The target is the glycine cleavage system H protein.

Target sequence: MTYYSESHEYVRVEGEFGYIGITDYAQKALGNIVYVDMPEVDDEVTAGEDFGAVESVKAASDLTSPVSGTVVEVNDALADRPALINEDAAANWLIKVKLADLSELDALMNEEDYLATVQ

Starting minibinder sequence: MTKLQQIKAVRRQIKEAANALIAELEREGGFSDEETAEKLLAAKAPGHARVAQLKKEKREERERRERGEPPNQ

This is the structural model for those sequences.
């Protein structure tokens, strides 16, 4: 199940893990993405705090984590081809984390509520 | 400051500089998207390099701590 933050990051939850990326709305607003700055495996991320950055020809923006956890995987394809996010934001997650606190999902939107906010 | 805090500070500096340059180029006008991207890349390169170095230092610090903790006898 996928949960969404007001700052346009998602977390797709699979068991105790979450795949974190930016939404289709966010990649459209950013335009052509040319660089992503991602944490490394074993780094900690904290709900509501920046964990990386995304840079486009139109803007540079922080990435704010929707959840807390330990990074277990980084999507290395994005280092060479960050524009994959523009092609399919849902498929091209940035980091996979082991979730520290599942109750943090209660503060996030489901897909229906999120789509209603971004019309 | 921890290495993570230094990385976050450099990210903010990159963001602020990039957004300021974007605004400046829009006021001036006459730049293609390709020209804008090239100017942005040049402006951000020192910051990107600093973040990469800080990540390396953070990784090396973690590795040293892991090696320096002998088993309890």

All structures and outcomes here come from computation, so gains and losses are predictions rather than measured affinities.

## Trial 1: K8R/H48Y

Lys8, on the binder's first helix, forms salt bridges with target Glu49 and Asp50. His48, on the second helix, rests against target Tyr35 and hydrogen-bonds to Glu55. Mutating both gives a predicted gain, and this variant becomes the current lead. Arg8 keeps the Glu49 bridge and hydrogen-bonds to the Asp50 backbone, while Tyr48 retains histidine's contacts and also reaches Asp37. Either longer reach could be responsible.

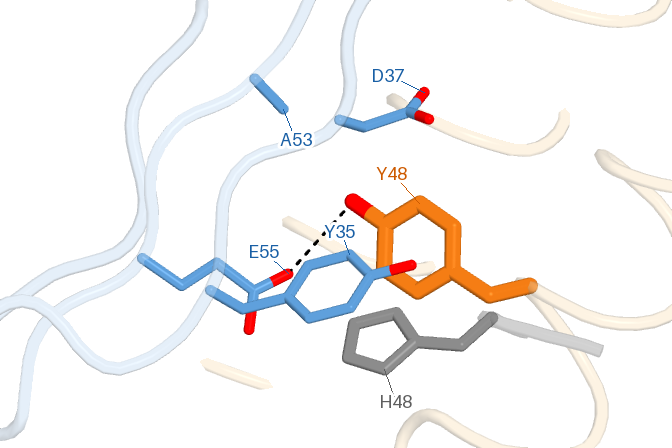
H48Y is shown with target Tyr35, Asp37 and Glu55 (old side chain gray, new orange, target residues blue). Dashes in these pictures mark polar contacts in a single prediction; only those that persist from model to model count as bonds in the text.

## Trial 2: D33T/K55M

On the second helix, Asp33 touches target Val57, while Lys55 pairs with target Asp37, hydrogen-bonds to the Met38 backbone and lies against Glu40. The predicted loss is large, with no reliable bound structure. Methionine cannot replace lysine's charge, a plausible cause, though Thr33 may contribute. As with any loss, the mutations are dropped.

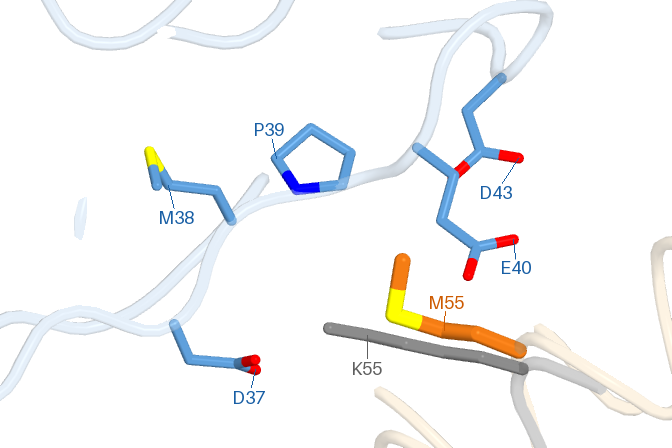
K55M, overlaid on the earlier design's pose, is shown with target Asp37, Met38 and Glu40.

## Trial 3: K15E/Y48F

Lys15, on the first helix, lies along target Ala60, Ser61 and Asp62, forming a salt bridge with the last. Tyr48 contacts target Tyr35, Asp37 and Glu55. A large predicted loss follows, and the binder cannot be placed with confidence. Glu15 would probably repel Asp62, and Phe48 lacks the hydroxyl for bonding to Glu55.

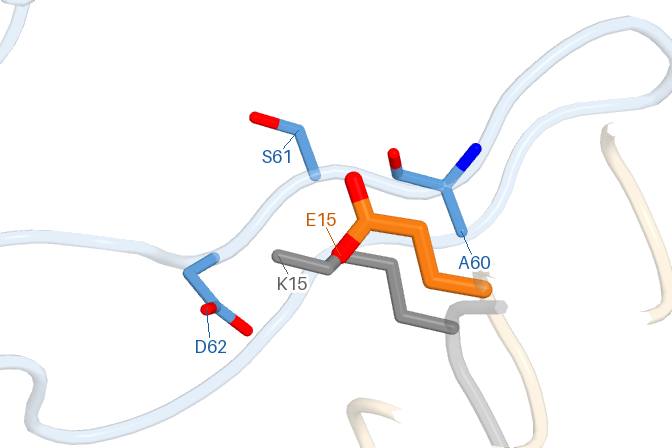
K15E is shown with target Ala60, Ser61 and Asp62.

## Trial 4: R11K/K58R

Binder Arg11 pairs with target Asp37 and sits against Gly52, and binder Lys58 pairs with target Asp43. Exchanging the residue types brings a large predicted loss and no dependable pose. Both charges survive, so shape may matter: lysine's amino group cannot reproduce arginine's flat, branched array of hydrogen-bond donors.

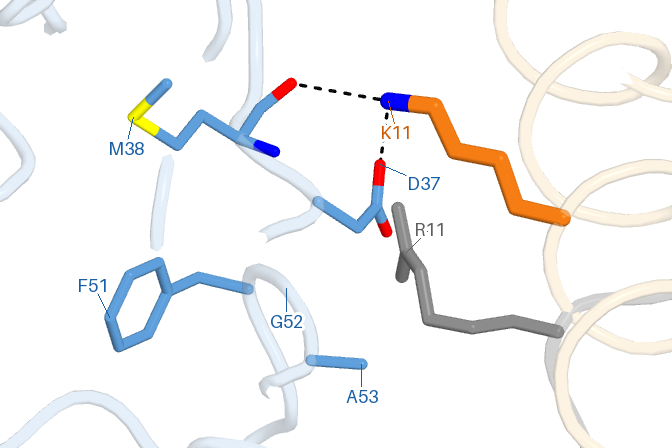
R11K is shown with target Asp37, Phe51 and Gly52.

## Trial 5: A18K

Ala18, on the first helix, only grazes target Glu55 and Ala60. Lysine here causes a large predicted loss, leaving the binding mode uncertain. Although a positive charge might seem suited to Glu55, there is probably too little room for a long side chain.

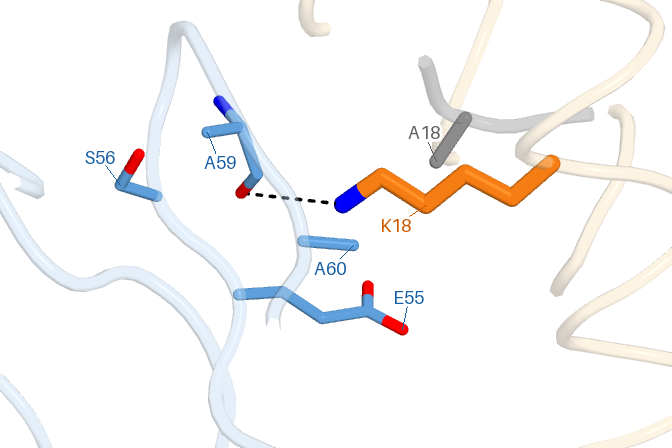
A18K is shown with target Glu55 and Ala60.

## Trial 6: V51L/R62E

Binder Val51 brushes target Asp37, while Arg62 lies against target Asp42 and forms a salt bridge with Asp43. The result is a large predicted loss. Leu51 remains marginal to the interface, but Glu62 puts a negative charge beside Asp43, making repulsion the likelier explanation.

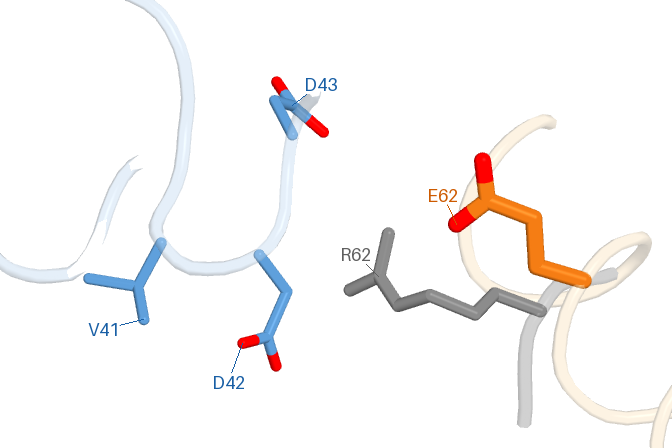
R62E is shown with target Asp42 and Asp43.

## Trial 7: T36V/Y48I

Thr36, on the second helix, touches target Val57, and Tyr48 spans target Tyr35, Asp37 and Glu55. This pair earns a predicted gain and is carried into the current lead. Val36 stays against Val57, with a methyl replacing threonine's hydroxyl. Ile48 keeps only Tyr35, while binder Ile22 picks up Val57. Better hydrophobic matching may be the reason, and the hydrogen bond from position 48 appears dispensable.

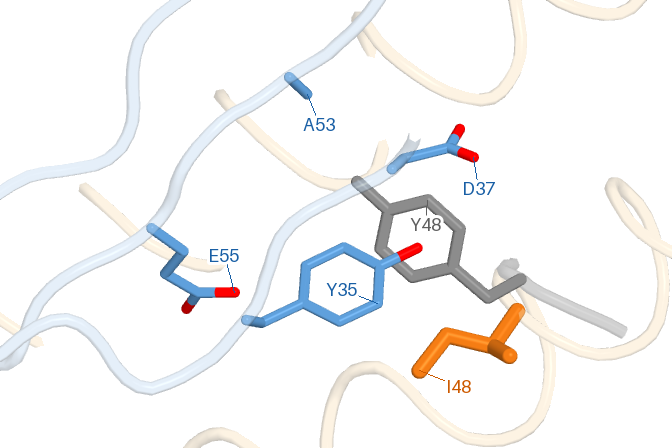
Y48I is shown with target Tyr35, Asp37 and Glu55.

## Trial 8: D33W/L40M

Binder Asp33 rests on target Val57, and binder Leu40 on target Glu55. Mutating them produces a large predicted loss. Trp33 touches Asn32 as well as Val57, and Met40 shifts to Ser56 and Val57. These contacts do not explain the outcome.

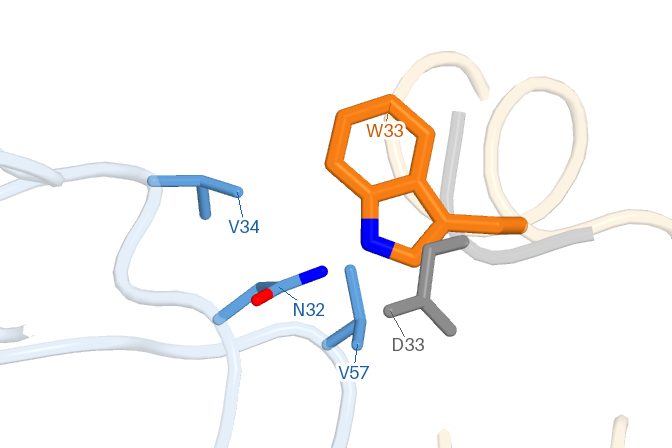
D33W is shown with target Asn32 and Val57.

## Trial 9: K55E

Binder Lys55 engages target Asp37, Glu40 and the Met38 backbone. Reversing its charge is enough for a large predicted loss. Glu55 on the binder forfeits the salt bridge and hydrogen bond and sits near target Glu40 and Asp43. This acidic patch seems to need a positive partner, consistent with trial 2.

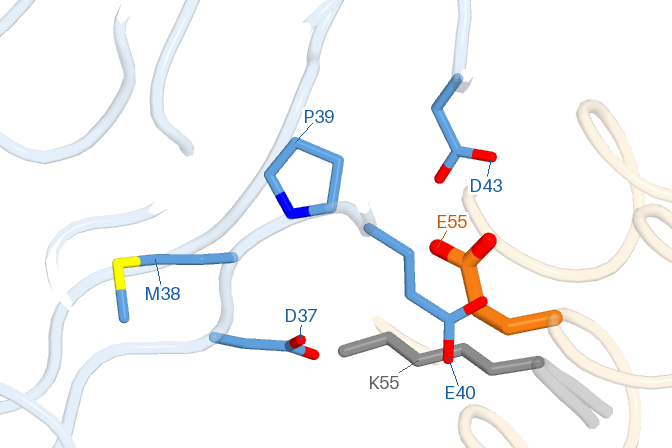
K55E is shown with target Asp37, Met38, Glu40 and Asp43.

## Trial 10: D33F/R62D

Binder Asp33 contacts target Val57, and Arg62 meets target Asp42 and Asp43. Again the predicted loss is large, and no trustworthy pose emerges. Asp62 on the binder would face acidic residues, as glutamate did in trial 6. Yet every variant at position 33 has also lost, so the causes cannot be separated.

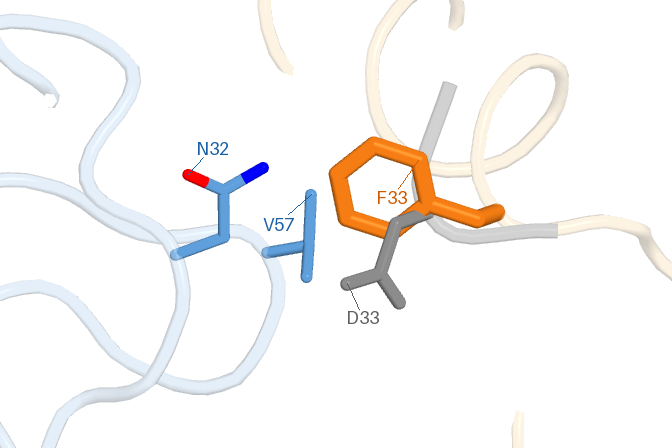
D33F is shown with target Asn32 and Val57.

## Trial 11: R11N/K15R

Binder Arg11 contacts target Asp37, Gly52 and the Phe51 backbone, while Lys15 runs along target Ala60 to Asp62. The variant shows a large predicted loss. Arg15 preserves lysine's contacts, whereas Asn11 only touches and hydrogen-bonds to Asp37. Together with trial 4, this suggests that position 11 needs arginine's reach and shape as well as its charge.

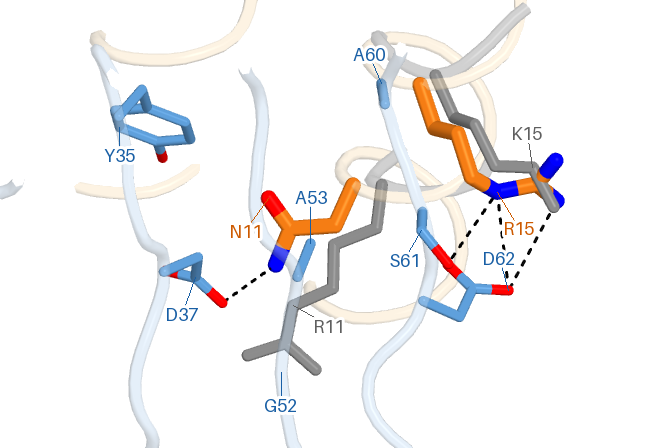
R11N and K15R are shown with target Asp37, Gly52, Ala60, Ser61 and Asp62.

## Trial 12: A18V/N19H

Binder Ala18 lightly touches target Glu55 and Ala60, and Asn19 hydrogen-bonds to the Ala60 backbone. Enlarging both leads to a large predicted loss. Val18 presses on Ala60, and His19 keeps the hydrogen bond while adding Ala59. However, binder Lys15 and Ile22 each give up packing, so the extra bulk may unseat the first helix.

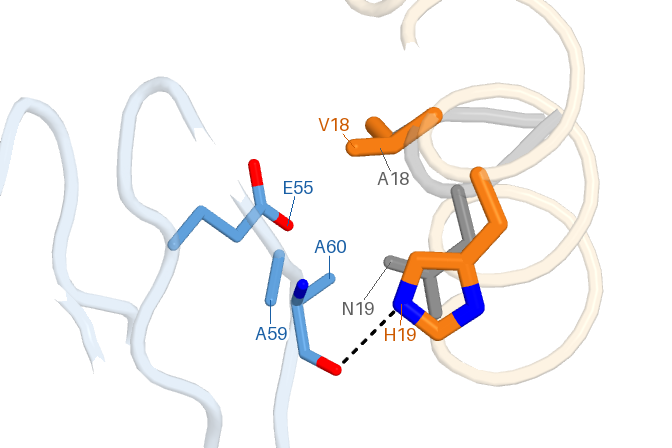
A18V and N19H are shown with target Glu55, Ala59 and Ala60.

## Trial 13: K44M

Lys44, on the second helix, lies against target Tyr35 and forms a salt bridge with Glu55. Methionine yields a predicted gain and joins the current lead. Met44 packs against Glu55, and binder Leu41 now meets Tyr35. Nonpolar packing may be worth more here than the salt bridge, since lysine must shed water to enter the interface.

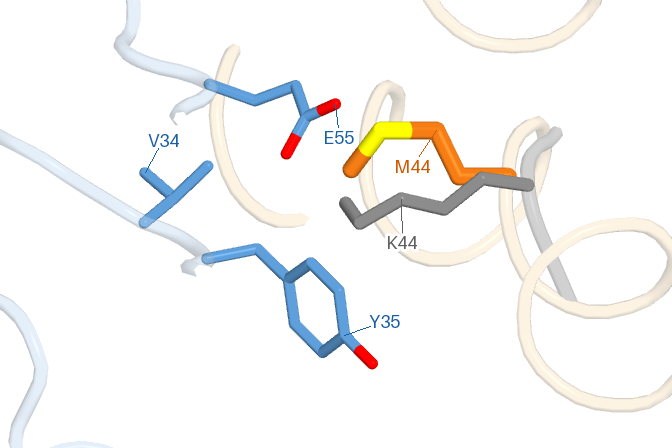
K44M is shown with target Val34, Tyr35 and Glu55.

## Trial 14: I14T/I48R

Binder Ile14 skims target Glu55, and Ile48 sits on target Tyr35. The outcome is a predicted loss. Thr14 stays peripheral, and Arg48 keeps Tyr35 while forming a salt bridge with Glu55, but binder Leu41 and Met44 lose their contacts with those residues. The new charge pair may not repay the disturbed packing.

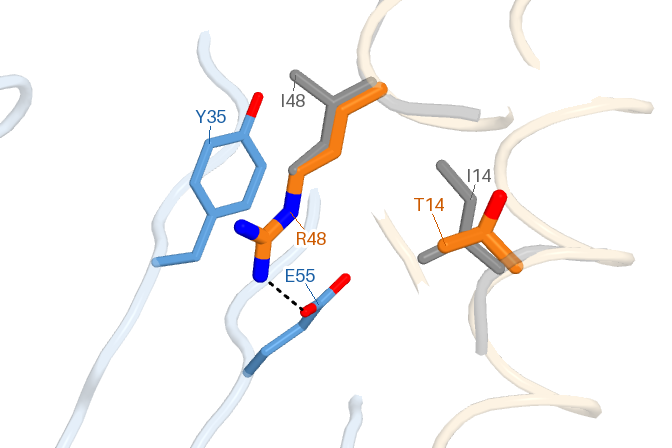
I14T and I48R are shown with target Tyr35 and Glu55.

## Trial 15: R11E/A18G

Binder Arg11 links target Asp37 with Phe51 and Gly52, while Ala18 lies just within reach of target Glu55 and Ala60. A large predicted loss results. Glu11 hydrogen-bonds to Tyr35 but places like charge beside Asp37, and binder Arg8 loses its bonds to Glu49 and Asp50. Repulsion is a likely cause, and glycine may also weaken the helix.

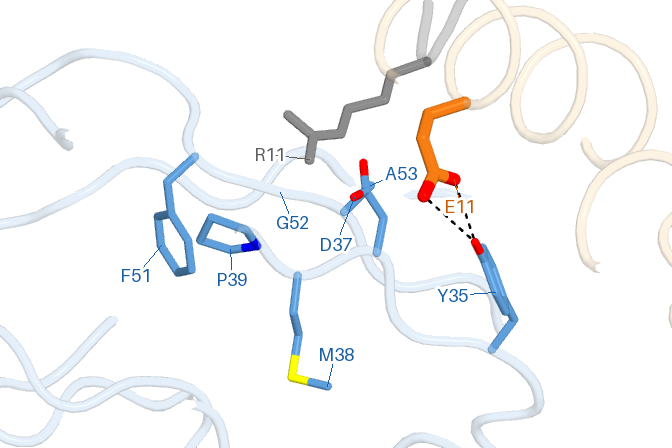
R11E is shown with target Tyr35, Asp37, Phe51 and Gly52.

## Trial 16: I22R/E26A

Binder Ile22 covers target Val57, Lys58 and Ala59, and Glu26 scarcely reaches target Lys58. The pair registers a predicted loss. Ala26 has no lasting contact, while Arg22 gains a salt bridge to Glu55 and hydrogen bonds to the Ser56, Val57 and Ala59 backbones. These may not compensate for binder Asn19's lost hydrogen bond and Lys15's reduced packing.

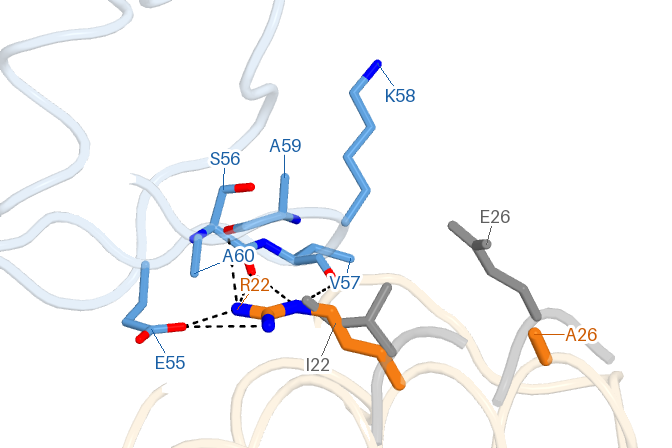
I22R and E26A are shown with target Glu55, Ser56, Val57, Lys58 and Ala59.

## Trial 17: K15E/K58Y

Binder Lys15 and Lys58 form salt bridges with target Asp62 and Asp43, respectively. Replacing them gives a predicted loss. Glu15 retains its packing but sits near target Glu55 and Asp62, and Tyr58 merely rests on Asp43. Poorer charge matching probably accounts for the decline.

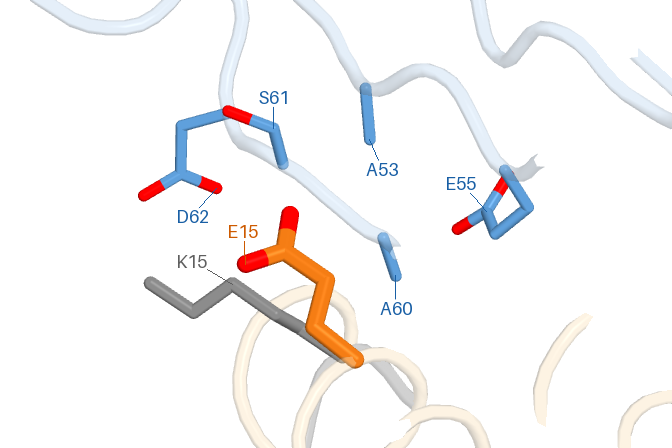
K15E is shown with target Glu55, Ala60, Ser61 and Asp62.

## Trial 18: I14P/M44N

Binder Ile14 makes glancing contact with target Glu55, against which Met44 packs. This time the predicted loss is large. Pro14 has no steady contact, Asn44 hydrogen-bonds to Glu55, and binder Leu41 leaves Tyr35. Proline may distort the first helix, and asparagine offers little nonpolar surface; either could be the cause.

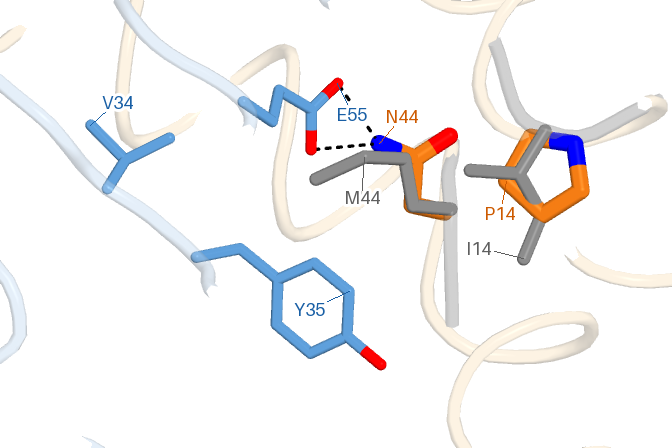
I14P and M44N are shown with target Val34, Tyr35 and Glu55.

## Trial 19: I22N/L40Q

Binder Ile22 lies across target Val57 to Ala59, while Leu40 brushes target Val34, Ser56 and Val57. The two amides bring a large predicted loss. Asn22 and Gln40 hydrogen-bond to the backbones of target Lys58 and Ser56, respectively, but position 22 loses its packing and binder Leu41 parts from Tyr35. Hydrogen bonds seem a poor substitute for nonpolar contact here.

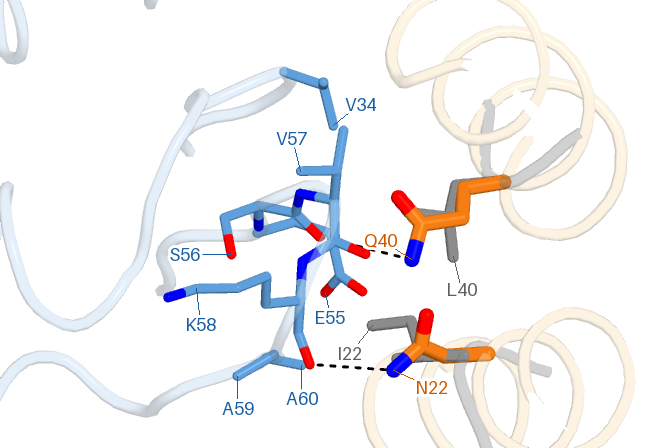
I22N and L40Q are shown with target Val34, Ser56, Val57, Lys58 and Ala59.

## What the target favors

The best design is the lead from trial 13, carrying K8R/T36V/K44M/H48I. It has a confidently modelled interface and a large predicted gain over the start.

Final sequence: MTKLQQIRAVRRQIKEAANALIAELEREGGFSDEEVAEKLLAAMAPGIARVAQLKKEKREERERRERGEPPNQ

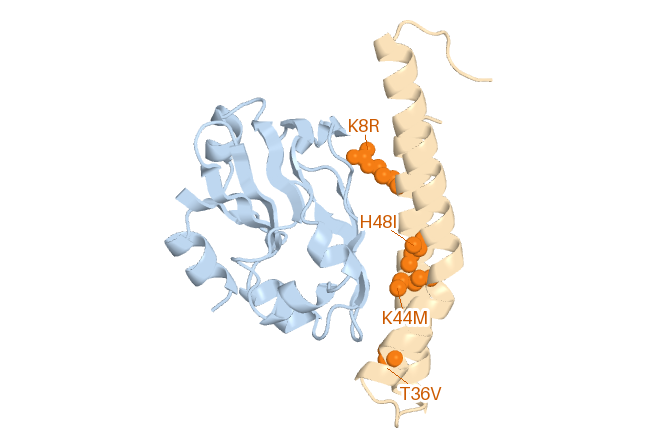
The final complex is shown with the target pale blue, the binder pale orange and the mutated side chains as orange spheres.

The predictions favor positive side chains facing the target's acidic residues. On the binder's first helix, Arg8 meets Glu49, Arg11 meets Asp37 and Lys15 meets Asp62. On the second, Lys55 also pairs with Asp37, Arg59 with Glu40, and Lys58 and Arg62 with Asp43. Around target Val34, Tyr35, Glu55 and Val57, the preference is for nonpolar packing, supplied by binder Ile22, Val36, Ala37, Leu41, Met44 and Ile48. Binder Ala18 seems best left small, beside the hydrogen bond from Asn19 to the target's Ala60 backbone.

The predictions argue against acidic residues at binder positions 11, 15, 55 and 62, bulk at 18, proline or glycine within the first helix, and trading hydrophobic packing for extra polar bonds. Asp33 also appears worth keeping, for unclear reasons. Only A18K, K55E and K44M were tested alone, so the other preferences are less certain.